The target is a hydrogenase from Chloroflexota.

Target sequence: MDVLQGPSIPEEQRQTLILGVGNTLYGDDGLGVRVAEELTRHTLPAGVAVEVAAVSGIDLVLRMDGWKRVILIDAVQMGEKPGTWHCFRAEDVRYLAGGQTLSLHETGVTQALELAEALGKLPEEVLIYGVEPERLEITEELSPSVQAAIPEITQHILRELWKREK

Starting binder sequence: EEEEEEEEDEEEDEDIEELREAMMRAIRRLNKKMQKIQHNPEKAMRMEEKFNALLEKFLALAKAKDPDAGEEVLEEMEEIREVLEEE

Co-folded model of the target and the binder:
Amino acid sequence: MDVLQGPSIPEEQRQTLILGVGNTLYGDDGLGVRVAEELTRHTLPAGVAVEVAAVSGIDLVLRMDGWKRVILIDAVQMGEKPGTWHCFRAEDVRYLAGGQTLSLHETGVTQALELAEALGKLPEEVLIYGVEPERLEITEELSPSVQAAIPEITQHILRELWKREK
Amino acid sequence: EEEEEEEEDEEEDEDIEELREAMMRAIRRLNKKMQKIQHNPEKAMRMEEKFNALLEKFLALAKAKDPDAGEEVLEEMEEIREVLEEE
Repeated sequence: MDVLQGPSIPEEQRQTLILGVGNTLYGDDGLGVRVAEELTRHTLPAGVAVEVAAVSGIDLVLRMDGWKRVILIDAVQMGEKPGTWHCFRAEDVRYLAGGQTLSLHETGVTQALELAEALGKLPEEVLIYGVEPERLEITEELSPSVQAAIPEITQHILRELWKREK
Repeated sequence: EEEEEEEEDEEEDEDIEELREAMMRAIRRLNKKMQKIQHNPEKAMRMEEKFNALLEKFLALAKAKDPDAGEEVLEEMEEIREVLEEE
């Protein structure tokens, strides 16, 4: 089930794609899917689609193509307290991986970003909401620390989507 | 003279763009095929290995902007296309 919200959006009207990344069978790895599901319960601006993916690098490249902005939500082992989250730009992720200890839980996201850039298909803006997981065991339940982060992340994304330009 | 340098840079960019479009077509075909064969893990694994080798060569070509390496990438794309069609 790839698309959570909306009828198809014509290519010329595509503004932002929100992708919840992960596998709900592996504990906190499902957090991206759960944030995406929560977002569909809110009114979203025109031109916004919400989708979920269990990450394959080539699938991400295909999905990002044609969007002005992509917002990814993924589990990221950052060495922080479980449930801690940050919003990164794509260029910051490549920089941090080269100079700091950063491990994207889904190993295909970094490769997908490199491939999309090499193909000339990287969207103008790519944001990544990375959440520190506590447990990645086989369970459909999120840990309490990660579950508590979902409302915060959801509200931050909603504010990003509804920003006005002056 | 400077105009000639700009035309050479633009010609190289057009060659890279053609290769990018060919790679996008290969990616679309592979993704579609992988969804159909996901119940055959040995075949899926071999397909992924071949594609990953192609991706490495494509990324090296894109970073170096080396048009001579393009023939190798196109030849490997053709081998992958043939494997995808043998299903």

All structures and effects described here are computational predictions, assessed at the binding interface rather than measured.

## Mutant 1

Here p.Ile27Leu + p.Phe51Val + p.Leu59Ile is examined, and predicted binding is enhanced. On the binder's first helix, Leu27 rests against target Ile58, whereas isoleucine met Leu62. On the second helix, the small Val51 largely gives up phenylalanine's contact with target Ile58, while Ile59 keeps target Leu115 and adds Glu114. Binder Arg28 also gains contact with target Leu62, and binder Asn31 forms a hydrogen bond to target Asp59.

The reshaped hydrophobic side chains may seat the helices better, though their contributions cannot be separated. All three enter the parent sequence, on which subsequent mutants are built.

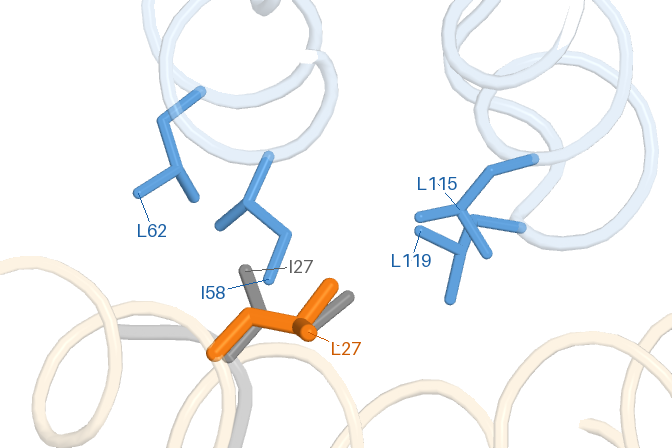
Binder p.Ile27Leu is shown with the old side chain in gray, the new one in orange, and target Ile58, Leu62, Leu115 and Leu119 in blue. Here and below, any dashes link polar atoms that lie close in one sampled model; a bond that most other predictions lack is treated as absent in the text.

## Mutant 2

The binder is changed by p.Arg20Lys + p.Leu27Ala + p.Phe58Leu, and the predicted result is impaired binding. Lys20, on the first helix, still lies against target Leu119 but lacks arginine's hydrogen bond to the Ala118 backbone. Ala27 only grazes target Ile58 and Leu62, and Leu58, on the second helix, keeps target Leu115 but loses Leu119. Both the missing bond and the reduced hydrophobic coverage could matter. The parent sequence stays.

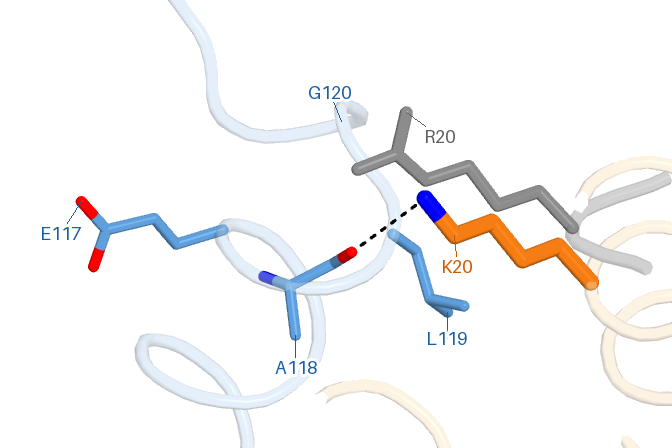
Binder p.Arg20Lys appears beside target Glu117, Ala118, Leu119 and Gly120.

## Mutant 3

Adding p.Arg28Leu + p.Leu30Pro + p.Asn52Arg is expected to make binding far weaker. In the parent sequence, Arg28 meets target Leu62, Leu30 meets target Ile58, and Asn52 brushes target Gln111. The mutant cannot be placed reliably on the target, so its contacts are unknown. Proline is a plausible culprit because it lacks the backbone amide hydrogen that holds a helix together, but it is not tested alone. The set is discarded.

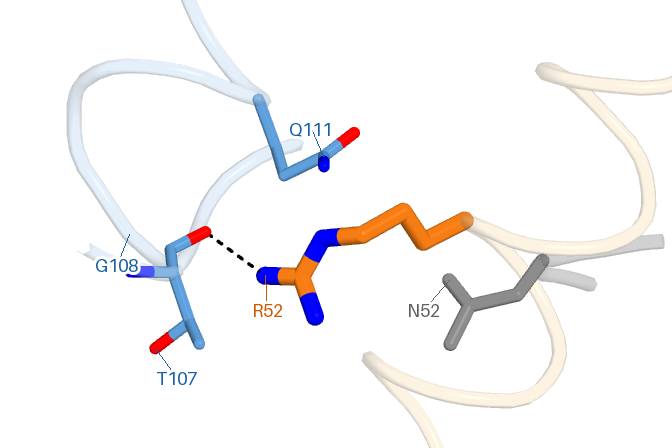
Binder p.Asn52Arg is drawn with target Thr107, Gly108 and Gln111.

## Mutant 4

Here p.Lys63Arg is examined, and predicted binding is essentially unaffected. Lys63, on the binder's second helix, has no lasting contact with the target, and arginine only just reaches target Glu114. Keeping the same charge at the edge of the interface appears to change little, and the parent sequence retains lysine.

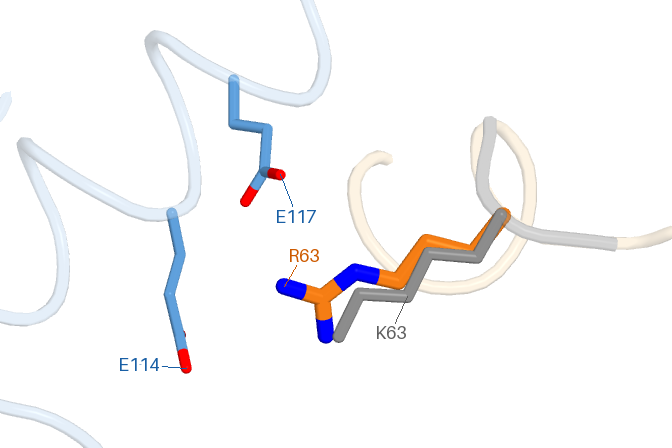
Binder p.Lys63Arg is shown near target Glu114 and Glu117.

## Mutant 5

The binder receives p.Arg28Leu + p.Phe58Leu + p.Ile59Val, and modelled binding is impaired. Leu28 preserves the contact with target Leu62, and Val59 adds target Gln111 to Glu114 and Leu115. However, Leu58 again fails to reach target Leu119. Binder Leu55 also loses target Leu115, and binder Ala62 loses target Ala118. Together with mutant 2, this suggests that the large phenylalanine ring covers this hydrophobic patch better, although neither mutant isolates it. Nothing is carried forward.

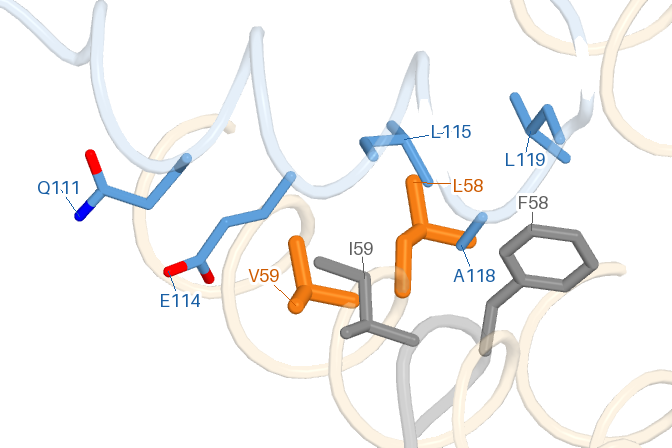
Binder p.Ile59Val + p.Phe58Leu appears with target Gln111, Glu114, Leu115, Ala118 and Leu119.

## Mutant 6

Adding p.Met24Arg + p.Arg28Glu + p.Phe58His is predicted to weaken binding greatly. No dependable bound arrangement emerges, so only the old contacts offer clues. Binder Met24 lies against target Leu119 and Lys121, where arginine could meet a like charge. Glu28 could similarly repel target Asp65, the salt-bridge partner of Arg28 in the starting design. His58 would offer target Leu115 and Leu119 a more polar ring. The parent sequence is unchanged.

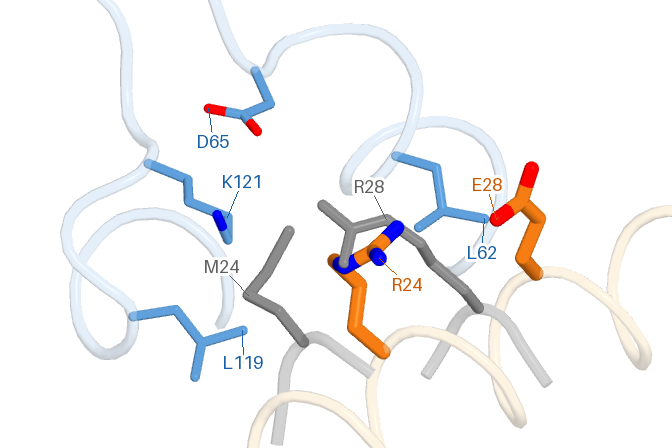
Binder p.Met24Arg + p.Arg28Glu is drawn with target Leu62, Asp65, Leu119 and Lys121.

## Mutant 7

Here p.Arg20Gln + p.Lys63Arg + p.Glu71Arg is examined, and computed binding is enhanced. Gln20, whose amide can donate a hydrogen bond, preserves arginine's bond to the target's Ala118 backbone and its contact with Leu119. Arg63 now forms a salt bridge with target Glu114, though it also approaches the like charge of target Arg94. Position 71, on the third helix, makes no persistent contact before or after.

Elsewhere, salt bridges join binder Glu21 to target Lys121 and binder Arg28 to target Asp65, which binder Met24 now touches too. Since p.Lys63Arg alone changes little, the gain probably involves the other substitutions or the combination. All three join the parent sequence.

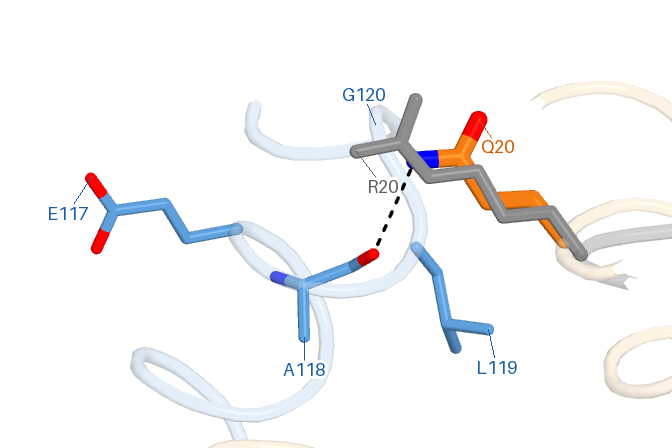
Binder p.Arg20Gln is shown beside target Glu117, Ala118, Leu119 and Gly120.

## Mutant 8

The binder's second helix is changed by p.Leu55Gln + p.Glu56Tyr + p.Ile59Val, and predicted binding suffers. Gln55 still meets target Ile58 and Leu115, but brings a polar amide to these hydrophobic residues. Tyr56 removes a negative charge near target Glu114 and hydrogen-bonds to Gln111, while the shorter Val59 loses contact with target Glu114. Poorer hydrophobic matching may outweigh the new bond. The set is dropped.

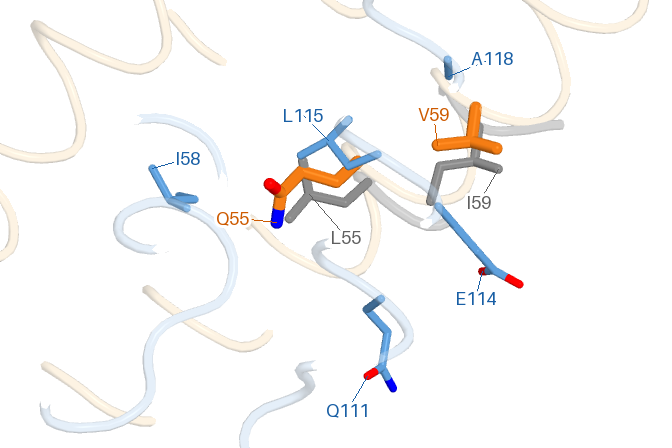
Binder p.Ile59Val + p.Leu55Gln appears with target Ile58, Gln111, Glu114, Leu115 and Ala118.

## Mutant 9

Adding p.Gln20Asp is expected to make binding weaker. Aspartate is shorter than glutamine and, when charged, cannot donate a hydrogen bond to a backbone carbonyl. This probably explains why the bond to target Ala118 disappears and Leu119 is scarcely reached. The binder also shifts, gaining contacts with target Ser56 and Ile58 but losing its salt bridges to Asp65 and Lys121. The parent sequence keeps Gln20.

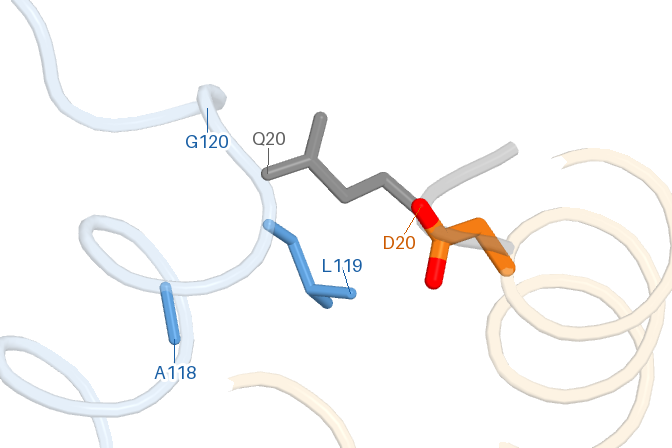
Binder p.Gln20Asp is drawn with target Ala118, Leu119 and Gly120.

## Mutant 10

Here p.Asn31Ser is examined, and modelled binding is diminished. From the first helix, Asn31 nestles against target Ile58, Asp59 and Leu62 and hydrogen-bonds to Asp59. Serine is also polar but seems too short, skimming these residues without making the bond. The salt bridge from binder Arg28 to target Asp65 goes as well, and new contacts with target Val55 and Ile58 apparently do not compensate. Asn31 stays.

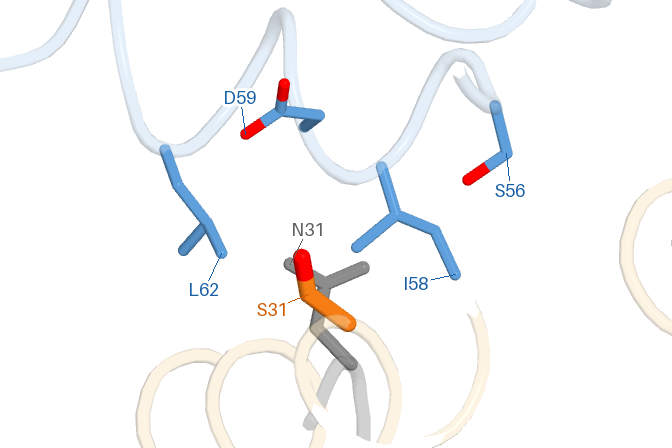
Binder p.Asn31Ser is shown with target Ser56, Ile58, Asp59 and Leu62.

## Mutant 11

The binder is changed by p.Glu56Gly, and a large impairment of binding is predicted. Glu56 sits near the like charge of target Glu114, whereas glycine merely brushes target Gln111, so the direct contacts do not explain the loss. Glycine's flexibility may instead destabilize the second helix. Consistent with that, binder Leu55 loses target Leu115, and binder Phe58 loses target Ala118 and Leu119. The parent sequence keeps Glu56.

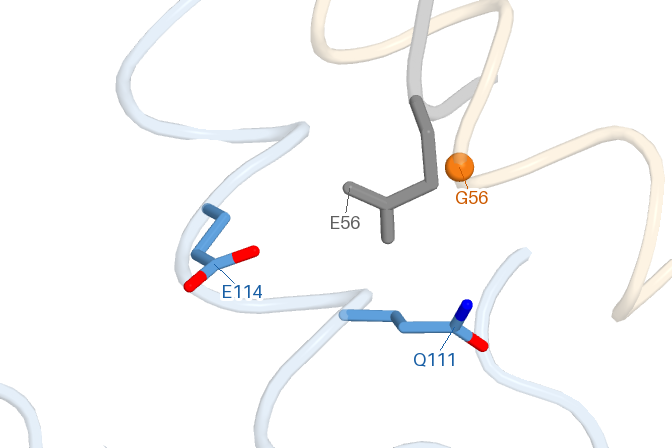
Binder p.Glu56Gly appears near target Gln111 and Glu114.

## Mutant 12

Adding p.Gln20Leu + p.Met24Asp + p.Leu27Phe is expected to make binding much weaker. The modelled complex is too uncertain to show new contacts, and each substitution carries a risk. Leu20 has no side-chain donor for the target's Ala118 backbone. Asp24 puts a negative charge where methionine meets target Asp65, Leu119 and Lys121. Phe27 may be too bulky for leucine's place against target Ile58. None is retained.

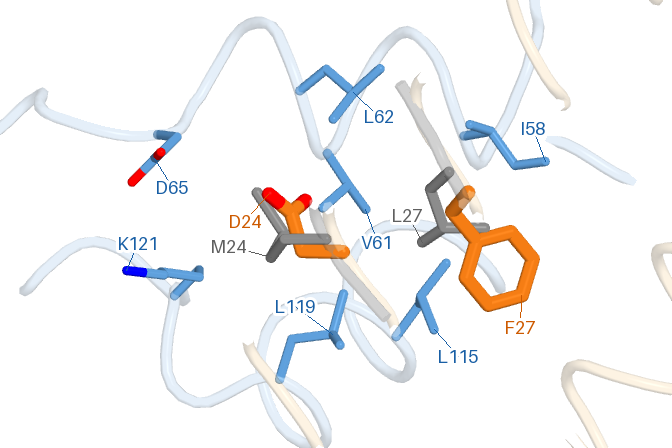
Binder p.Met24Asp + p.Leu27Phe is overlaid on the parent sequence's pose, with target Ile58, Val61, Leu62, Asp65, Leu115, Leu119 and Lys121.

## Mutant 13

Here p.Ala62Val is examined, and predicted binding is enhanced. At this second-helix position, both alanine and valine rest on target Ala118. No new partner appears, and binder Phe58 even loses its contact with that residue, so the contacts alone do not explain the gain. Valine's extra methyl groups may fill the space over the small target alanine more snugly. Val62 enters the parent sequence.

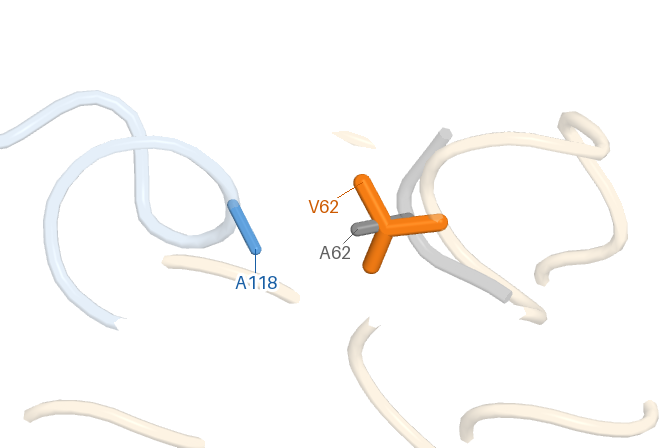
Binder p.Ala62Val is drawn beside target Ala118.

## Mutant 14

The binder receives p.Ala22Gln + p.Arg28Phe + p.Glu56Asp, and computed binding is severely impaired. Position 22, on the first helix, has no stable target partner either way, while Asp56 picks up target Gln111. Phe28 cannot reproduce arginine's salt bridge to target Asp65 and hardly meets Leu62. The binder moves, reaching target Asn23 and Leu25, but its Gln20 loses the bond to target Ala118, and its Met23 and Met24 leave target Leu119. Losing the salt bridge may contribute to this movement, as may aspartate's poor fit in helices. The parent sequence stands.

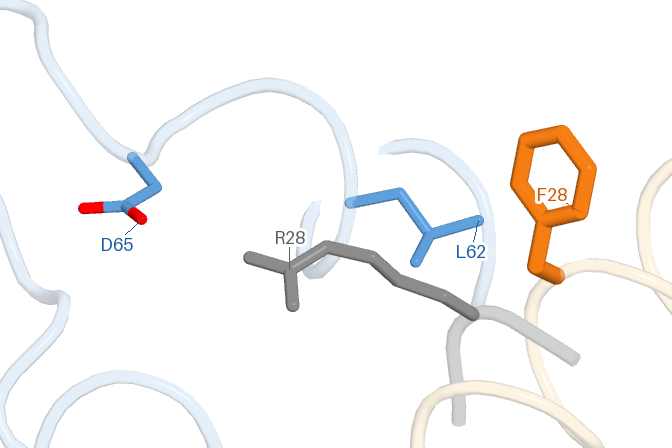
Binder p.Arg28Phe is shown with target Leu62 and Asp65.

## Mutant 15

Adding p.Gln20Ile + p.Glu21Ile + p.Val62Ile is predicted to make binding weaker. Ile20 forfeits the hydrogen bond to target Ala118 and most contact with Leu119. Position 21 has no steady partner in either design, and Ile62 extends to target Leu119 while keeping Ala118. The binder shifts and gains target Asn23 and Ala54, but its Met23, Met24 and Arg28 lose target Leu119, Lys121 and Asp65, respectively. The resemblance to mutant 9 points to position 20, without proving it responsible. The set is not kept.

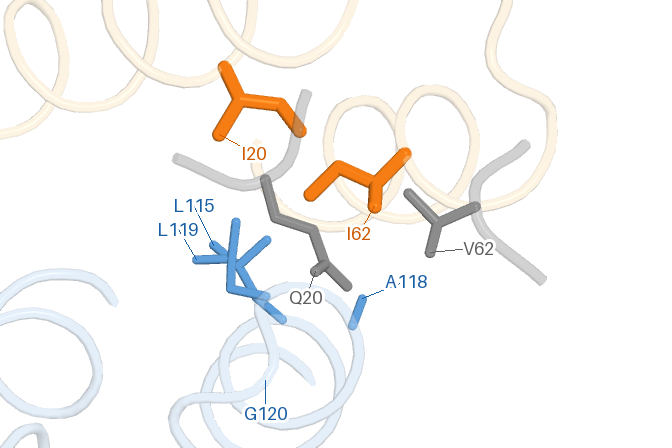
Binder p.Val62Ile + p.Gln20Ile appears with target Leu115, Ala118, Leu119 and Gly120.

## What the predictions favor

The best design is mutant 13, which carries p.Arg20Gln + p.Ile27Leu + p.Phe51Val + p.Leu59Ile + p.Ala62Val + p.Lys63Arg + p.Glu71Arg. Its predicted binding is far better than that of the starting design, and its interface is modelled with confidence.

Final binder sequence: EEEEEEEEDEEEDEDIEELQEAMMRALRRLNKKMQKIQHNPEKAMRMEEKVNALLEKFIALVRAKDPDAGREVLEEMEEIREVLEEE

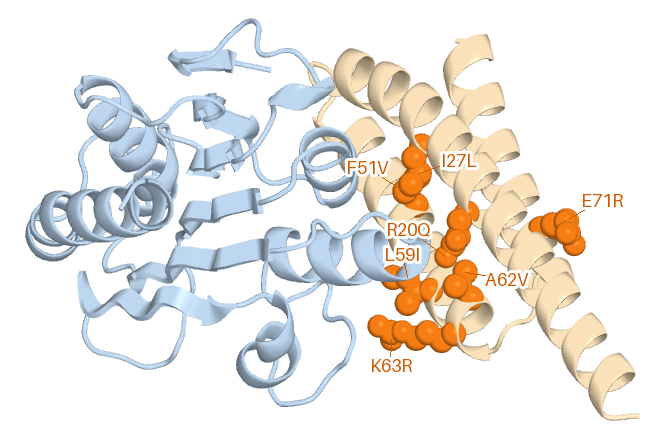
The whole final complex shows the target in pale blue and the binder in pale orange, with side chains that differ from the start as orange spheres.

The predictions favor two binder helices covering the target's hydrophobic Ile58, Leu62, Leu115, Ala118 and Leu119. The binder supplies aliphatic side chains at Leu27, Leu55 and Ile59, flexible methionines at 23 and 24, and an aromatic ring at Phe58. Support for these comes from contacts and grouped substitutions, whereas the advantage of valine over alanine at 62 is tested alone.

Around this core, the favored polar residues have the right reach and chemistry: a long hydrogen-bond donor at binder position 20 for the target's Ala118 backbone, Asn31 for target Asp59 and, less directly established, Arg28 for target Asp65.

The predictions argue against short replacements at binder positions 20 and 31 and against glycine at 56. More tentatively, they disfavor proline within the first helix, smaller or polar residues in the hydrophobic core, and acidic residues facing target Asp65. Extra contacts elsewhere do not appear to make up for losing these central interactions.